# Editing a nanobody against a DUF982 protein

The starting design was a 125-residue nanobody modelled against a DUF982 domain-containing protein from Mesorhizobium liriopis. It sat on a mostly helical face of the target, which it met chiefly through its CDR2 and CDR3 loops.

Target sequence: MEHLSFHTPLVIFARDPSEVVLISTVAEALAFLFVRAQREDNRHWKAALESCRIAELGRGTTTAARSTFVAAIRQAGMLVDVNLAAI

Starting binder sequence: DVQLVESGGGLVQPGGSLRLSCAASGRTISSYISGWFRQAPGKEREFVVAINLDFLKLDAVSLEGRFTISRDNAKNTVYLQINSLRPEDTAVYYCASASPSGGGGDTITSYMRYWGQGTLVTVSS

The predicted pose of the binder on its target:
């Protein structure tokens, strides 16, 4: 369950600190959200945490986890590259 | 810097329970992400449970909810409650912490910056 992979990796241009982060799995997305907890009443961050966890438990999909994660990253004001095969 | 000292390990019988403690000094644990990890003989260190600044808890799915982290900010101490102990839970248990502003990790383990020396739990008949 902790090896659930996204069909396409995400590239996050994170801040605080400024760094480029590659997210390829649900577990990596969950770790990112968990460690960088946003201390705002932000539905997107909470939804992403939940979606990633239910995917780990086998009750959700990696597609939903990926989509909610991207929404949370964008709402927090970070750039994310979602589509390396957009050609 | 933060220094972490684990205690509470020992010999226990299968089916038993045990609570481990991790006393922190140097800085308050309320400003850090705290976690418990373990390393069985001949295996790599593995994630057990963690608690973040927002009191959200994360546990390893494979451990079936038998491991619970808690934090007592007044005592500057993090706890691990282990229930329904099995022989395969025999390991050295480590307390670890990470600054929420730290970067560079892709797993919970790789985010941890400060580590205790460990406490041995042996589960045997």
């Amino acid at each position: 369950m902790e090896h659930l992979s996204f069909h396409t990796p995400l590239v996050i241009f994170a801040r605080d600190p400024s760094e480029v982060v590659l997210i390829s799995t649900v577990a990596e997305a969950l770790a990112f959200l968990f460690v960088r907890a946003q201390r705002e009443d932000n539905r997107h961050w909470k939804a992403a945490l939940e979606s990633c966890r239910i995917a780990e438990l086998g009750r959700g999909t990696t597609t939903a986890a990926r989509s909610t994660f991207v929404a949370a990253i964008r709402q927090a004001g970070m750039l994310v590259d979602v589509n390396l095969a957009a050609i | 810097d933060v220094q972490l000292v684990e205690s509470g390990g020992g010999l226990v019988q299968p089916g038993g329970s045990l609570r481990l403690s991790c006393a922190a000094s140097g800085r308050t644990i309320s400003s850090y992400i705290s976690g418990w990890f373990r390393q069985a003989p001949g295996k790599e260190r593995e994630f057990v449970v963690a608690i973040n600044l927002d009191f959200l808890k994360l546990d390893a799915v494979s451990l079936e909810g038998r491991f619970t982290i808690s934090r007592d900010n007044a005592k500057n101490t993090v706890y691990l409650q282990i229930n329904s102990l099995r022989p395969e839970d025999t390991a050295v248990y480590y307390c670890a912490s990470a600054s929420p502003s730290g970067g560079g990790g892709d797993t919970i383990t790789s985010y941890m910056r400060y580590w205790g020396q460990g406490t041995l739990v042996t589960v045997s008949s």

Residues are numbered sequentially along each chain, not by an antibody convention. Binder Ala50, Asn52, Leu56, Leu58 and Ile108 gathered around target Phe34, while binder Ile33 and Tyr111 lay against target Val35. Binder Asp54 and Asp59 formed salt bridges with target Arg39 and Arg53, respectively, and CDR3 reached target Glu19 and Glu28. All structures were computed, and all effects on binding were predicted from them rather than measured.

Each mutant was compared with its parent, the best design up to that point.

## Asn52 to Val and Gly103 to Arg

Introducing Asn52 to Val with Gly103 to Arg was predicted to lower binding greatly. In the parent, binder Asn52 rested against target Phe34 and hydrogen-bonded to its backbone, whereas binder Gly103 only grazed target Pro17, Glu19 and Arg36. The mutant could not be placed reliably on the target. Valine's side chain cannot form that hydrogen bond, but the paired edits could not be judged separately. Neither was kept.

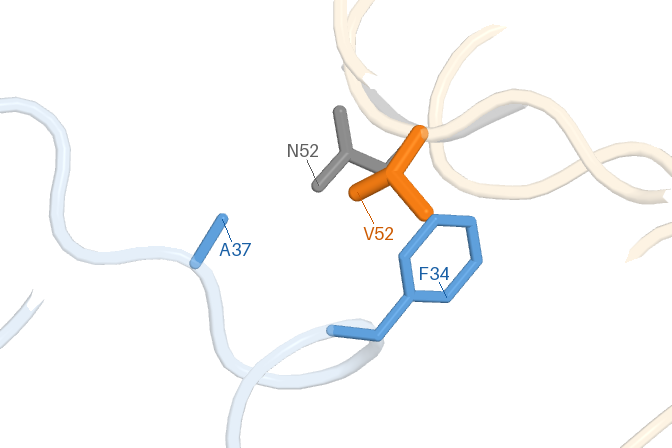
Asn52 to Val, overlaid on the parent's pose, with the old side chain gray, the new one orange, and target Phe34 and Ala37 blue. The close-ups each come from a single predicted structure, whose polar contacts are dashed; the description keeps to bonds found in a majority of the models.

## Leu53 to Arg

The Leu53 to Arg form of the binder was predicted to grip the target less tightly. The leucine had brushed target Arg39, the arginine found no lasting partner, and binder Leu56 lost contact with target Leu49. A positive charge near target Arg39 may have been unfavorable in this setting. The parent was retained.

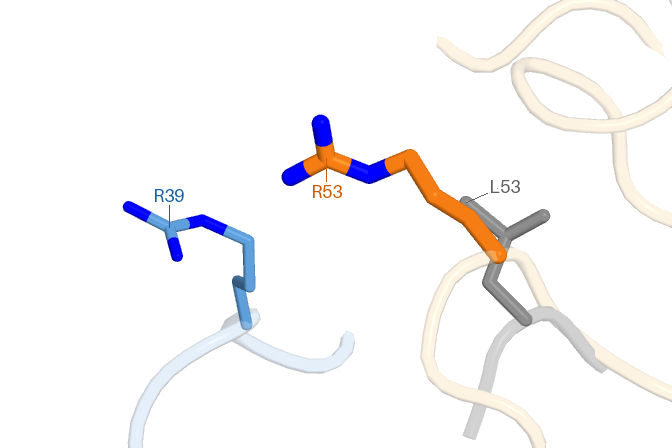
Binder Leu53 to Arg, with target Arg39.

## Gly102 to Ser

The Gly102 to Ser mutant was expected to show stronger binding than the parent. This CDR3 glycine had only skimmed target Pro17 and Arg36, and the serine made no consistent contact, so the contacts did not explain the gain. Serine allows less backbone freedom and might have steadied the loop. The mutant became the parent.

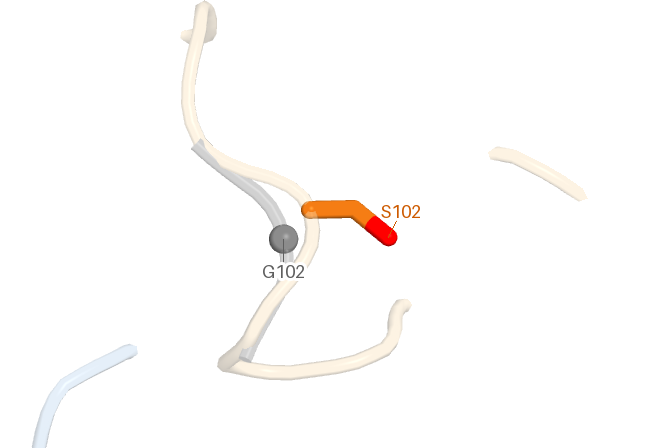
Binder Gly102 to Ser, with no target residue near enough to draw.

## Leu53 to Arg and Leu58 to Trp

For Leu53 to Arg combined with Leu58 to Trp, the model indicated improved binding. Binder Leu53 had no regular partner in this parent, while its replacement hydrogen-bonded to the backbone of target Ala37. Binder Leu58 had lain against target Leu30, Phe34 and Arg53; the tryptophan covered target Leu30, Ala31 and Phe34 and hydrogen-bonded to target Glu56. Nearby, binder Val61 gained contact with target Glu56, and binder Ile108 lost contact with target Ala31.

Tryptophan offers a broad nonpolar ring with an NH donor, a plausible match for a hydrophobic patch bordered by an acid. This comparison alone could not divide the credit, and both edits were carried forward.

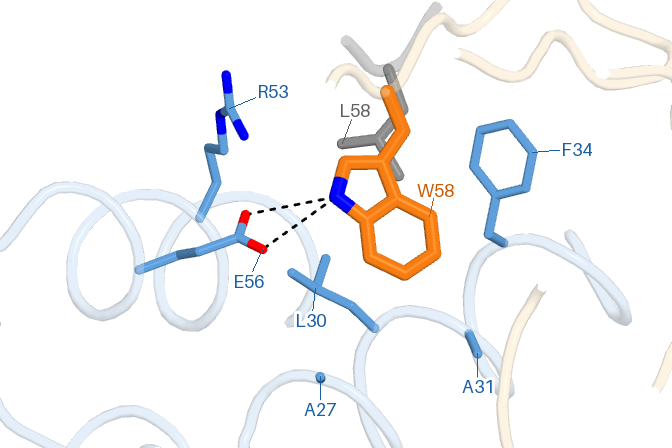
Binder Leu58 to Trp, with target Ala27, Leu30, Ala31, Phe34, Arg53 and Glu56.

## Phe55 to Gly

For predicted binding, Phe55 to Gly was essentially neutral. Neither residue made steady contact with the target, which suggested that the ring contributed little to the interface despite lying in CDR2. The parent kept Phe55.

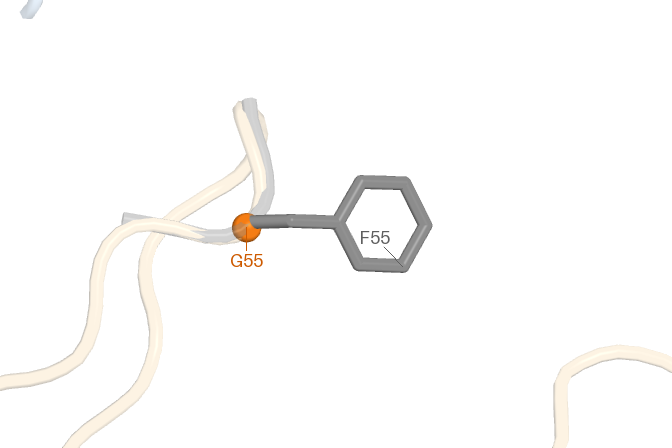
Binder Phe55 to Gly, with no target residue near enough to draw.

## Asn52 to Leu

Introducing Asn52 to Leu lowered predicted binding sharply. The parent's asparagine both touched target Phe34 and bonded to its backbone, whereas the mutant had no dependable placement. Leucine is similar in size but lacks the amide, so the hydrogen bond probably mattered more than simply filling the space. The edit was dropped.

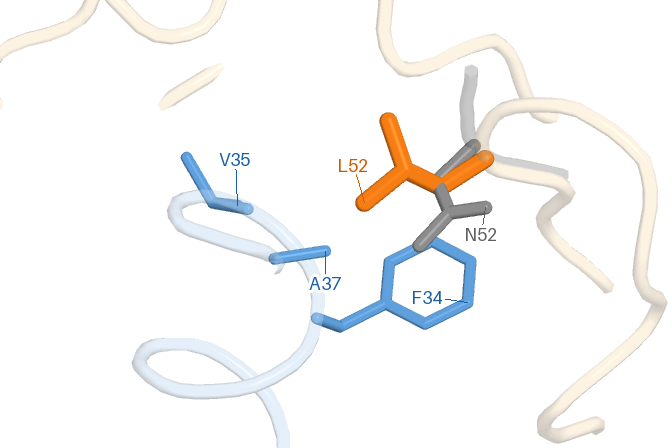
Binder Asn52 to Leu, overlaid on the parent's pose, with target Phe34, Val35 and Ala37.

## Asn52 to Tyr

The Asn52 to Tyr form was modelled as gripping the target far less tightly. Again, no trustworthy arrangement of the complex emerged. Tyrosine can donate a hydrogen bond, but from the far end of a bulky ring, so it probably could not reproduce asparagine's close approach to the backbone of target Phe34. Binder Asn52 stayed.

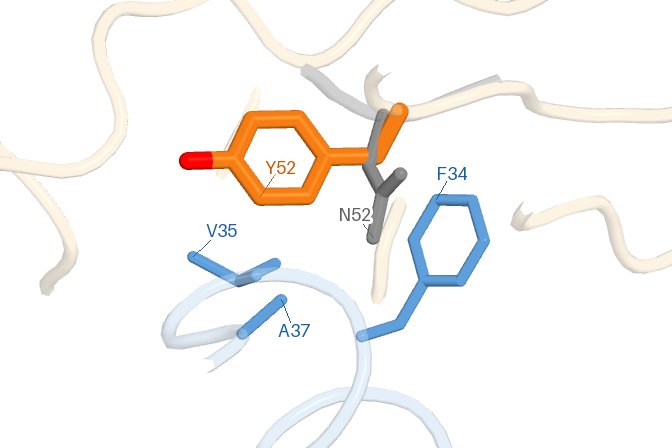
Binder Asn52 to Tyr, overlaid on the parent's pose, with target Phe34, Val35 and Ala37.

## Asp106 to Val

The Asp106 to Val mutant was predicted to bind more strongly than the parent. Binder Asp106, in CDR3, had held a negative charge close to the likewise negative target Glu28. Valine instead nestled against that glutamate. The gain plausibly came from exchanging repulsion for packing, since even a charged side chain offers methylene groups to a nonpolar neighbour. This mutant became the parent.

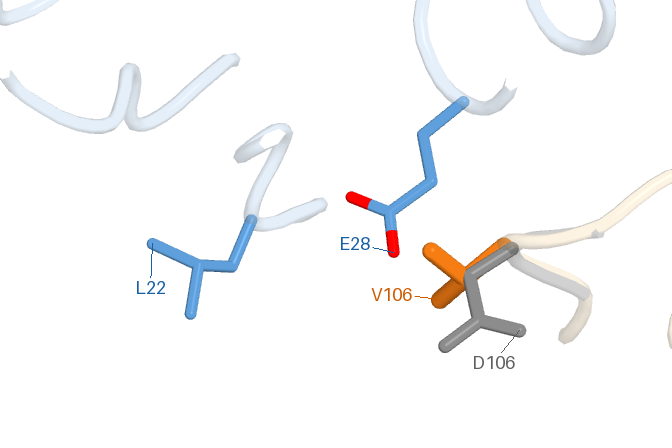
Binder Asp106 to Val, with target Leu22 and Glu28.

## Gly104 to Gln

For Gly104 to Gln, the model indicated impaired binding. The backbone of binder Gly104 had hydrogen-bonded to target Glu19, but glutamine held no stable contact, and binder Tyr111 also lost its packing against target Ala31. Glycine may have permitted a CDR3 shape that a residue with a side chain adopted less readily. The edit was not kept.

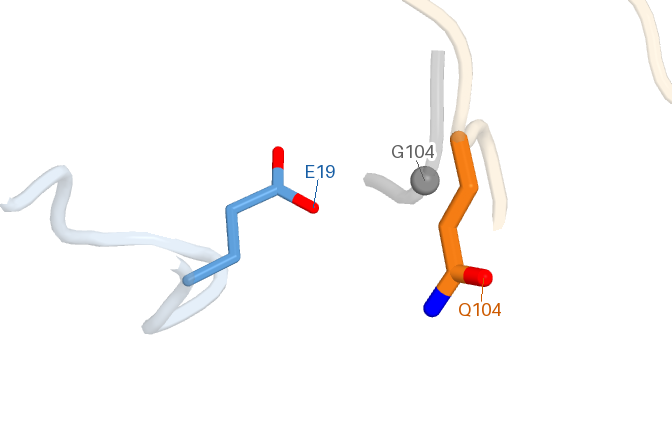
Binder Gly104 to Gln, with target Glu19.

## Leu56 to Lys

For computed binding, Leu56 to Lys was detrimental. Binder Leu56 had leaned on target Phe34 and Leu49. Lysine exchanged those contacts for a salt bridge with target Glu40, and binder Asn52 lost its hydrogen bond to the target backbone. The new charge pair apparently did not repay these losses, and the parent kept its leucine.

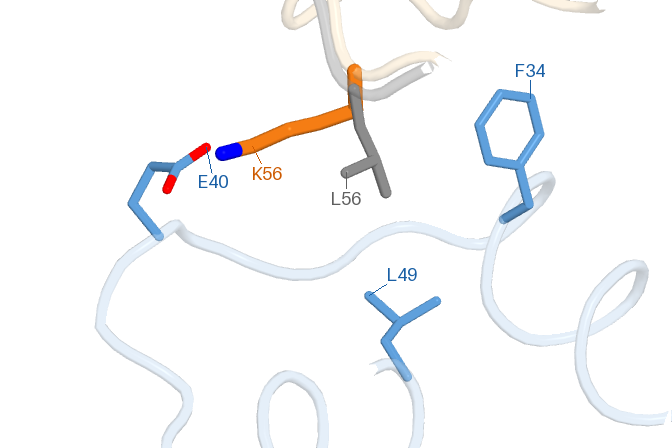
Binder Leu56 to Lys, with target Phe34, Glu40 and Leu49.

## Ala50 to Pro

Introducing Ala50 to Pro was predicted to reduce binding severely. The methyl group of binder Ala50 had touched target Phe34, and the mutant could not be positioned with confidence. Proline restricts the backbone and removes its NH, so it may have distorted the start of CDR2. The edit was discarded.

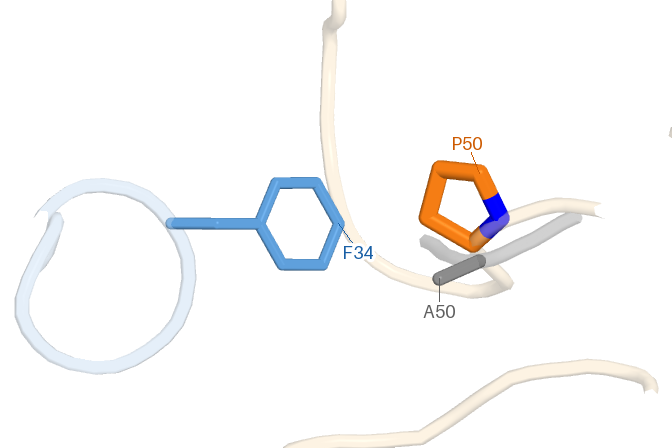
Binder Ala50 to Pro, overlaid on the parent's pose, with target Phe34.

## Trp58 to Pro

The Trp58 to Pro form was expected to hold the target much more loosely. Binder Trp58 had covered target Leu30, Ala31 and Phe34 and bonded to target Glu56; the mutant gave no reliable complex to inspect. Loss of the ring, backbone strain or both could have been responsible. The parent stood.

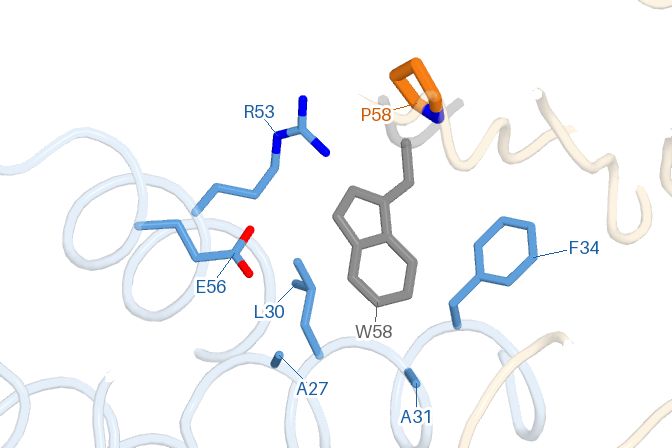
Binder Trp58 to Pro, with target Ala27, Leu30, Ala31, Phe34, Arg53 and Glu56.

## Ser31 to Asn

The Ser31 to Asn mutant showed predicted binding about on par with the parent. This CDR1 position had no persistent target contact before or after, so exchanging small polar side chains presumably changed little. The edit was not carried forward.

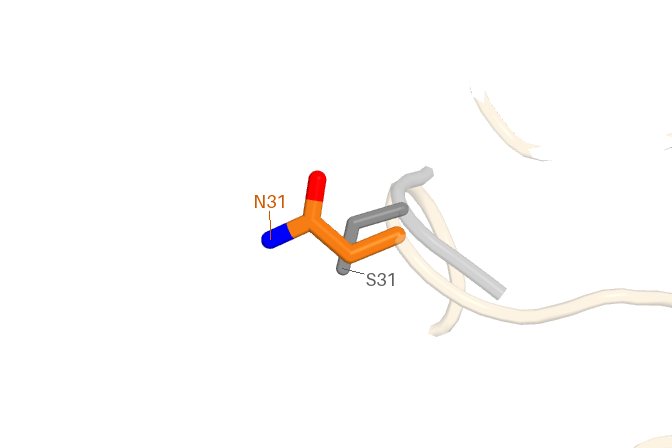
Binder Ser31 to Asn, with no target residue near enough to draw.

## Leu56 to Phe

Model output for Leu56 to Phe pointed to impaired binding. Phenylalanine met target Phe34 and Leu49 just as leucine had, so the contacts alone gave no explanation. The larger, flat ring may have fitted less comfortably than the branched side chain. Binder Leu56 was retained.

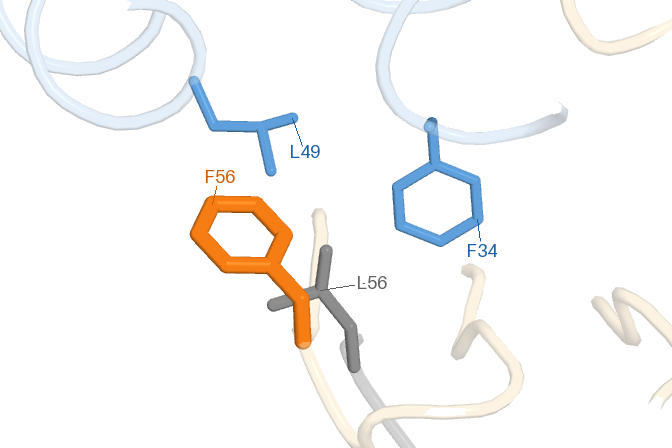
Binder Leu56 to Phe, with target Phe34 and Leu49.

## Gly104 to Asn and Val106 to Asn

For predicted binding, Gly104 to Asn together with Val106 to Asn was detrimental. At binder position 104, the backbone hydrogen bond to target Glu19 gave way to a glancing contact. Binder Asn106 preserved the packing against target Glu28 and added a hydrogen bond to the backbone of target Leu22. The loss at position 104 echoed the glutamine mutant and was a plausible cause, although neither asparagine was tested alone. Both edits were dropped.

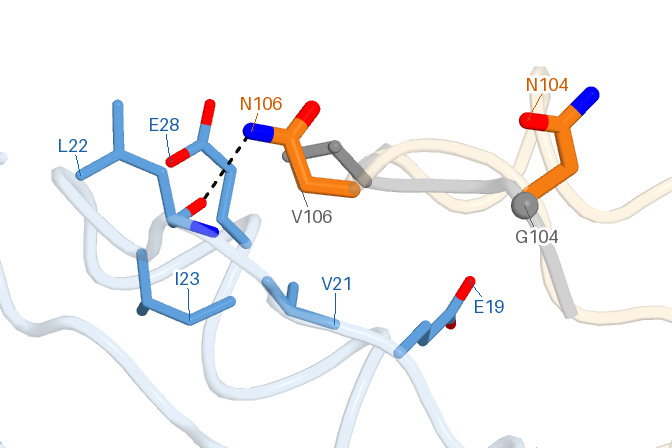
Binder Gly104 to Asn and Val106 to Asn, with target Glu19, Val21, Leu22, Ile23 and Glu28.

## Trp58 to Leu

Introducing Trp58 to Leu, a return to the starting residue, lowered predicted binding. Leucine still touched target Leu30 and Phe34, but lacked tryptophan's contact with target Ala31 and hydrogen bond to target Glu56. Binder Ile108 regained target Ala31, binder Val61 lost target Glu56, and binder Arg53 now lay near the like charge of target Arg39.

This reversal isolated position 58 and supported tryptophan as a source of the earlier paired gain, without establishing any benefit from binder Arg53. The tryptophan stayed.

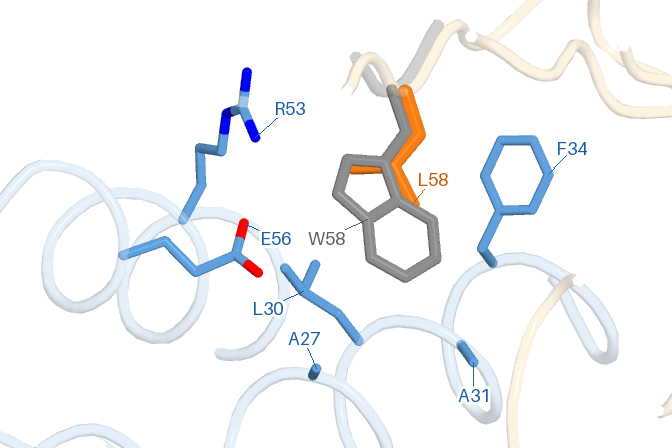
Binder Trp58 to Leu, with target Ala27, Leu30, Ala31, Phe34, Arg53 and Glu56.

## Trp58 to Arg

The Trp58 to Arg form was predicted to grip the target far less tightly. Arginine kept contact with target Leu30 and Phe34 and formed a salt bridge with target Glu56, but it missed target Ala31 and brought positive charge close to target Arg53. Binder Asp59 lost its backbone hydrogen bond to that same arginine, and binder Ile108 replaced binder Tyr111 against target Ala31. Repulsion and disturbed neighbouring contacts probably outweighed the salt bridge. The parent was retained.

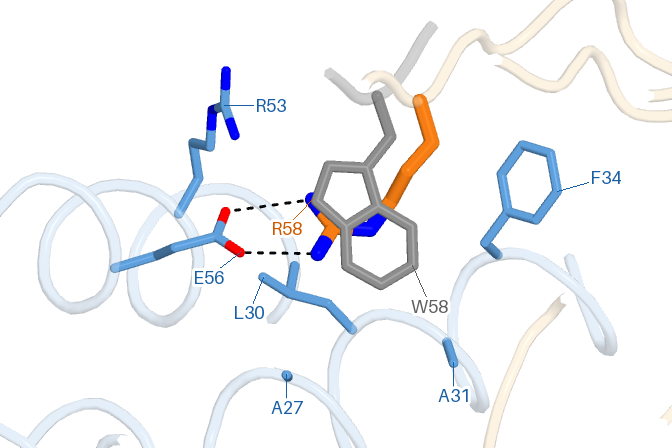
Binder Trp58 to Arg, with target Ala27, Leu30, Ala31, Phe34, Arg53 and Glu56.

## The design with Leu53 to Arg, Leu58 to Trp, Gly102 to Ser and Asp106 to Val

The best design overall carried these four edits. It was predicted to bind far better than the starting design, and its interface was modelled with confidence.

Final binder sequence: DVQLVESGGGLVQPGGSLRLSCAASGRTISSYISGWFRQAPGKEREFVVAINRDFLKWDAVSLEGRFTISRDNAKNTVYLQINSLRPEDTAVYYCASASPSSGGGVTITSYMRYWGQGTLVTVSS

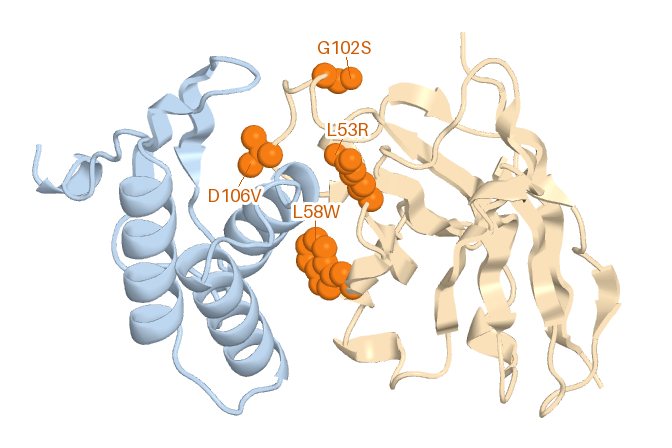
The whole final complex, with the target pale blue, the binder pale orange and the side chains that differ from the start as orange spheres.

The predictions favored a binder that enclosed target Phe34 and covered the nonpolar surface around it. In CDR2, this meant a small alanine at 50, an asparagine at 52 to bond to the target backbone, a leucine at 56 to reach target Leu49, and a tryptophan at 58 to combine broad packing with a hydrogen bond to target Glu56. Binder Ile33, Val61, Ile108 and Tyr111 extended the packing, and binder Asp59 paired with target Arg53, though none of these was varied. In CDR3, the predictions favored glycine at 104 beside target Glu19, valine rather than an acid at 106 beside target Glu28, and, for less clear reasons, serine at 102.

The predictions argued against proline at binder positions 50 and 58, nonpolar or bulky replacements at 52, lysine or phenylalanine at 56, arginine at 58, and the amide side chains tried at 104. Where a new salt bridge came at the expense of existing packing and hydrogen bonds, predicted binding fell.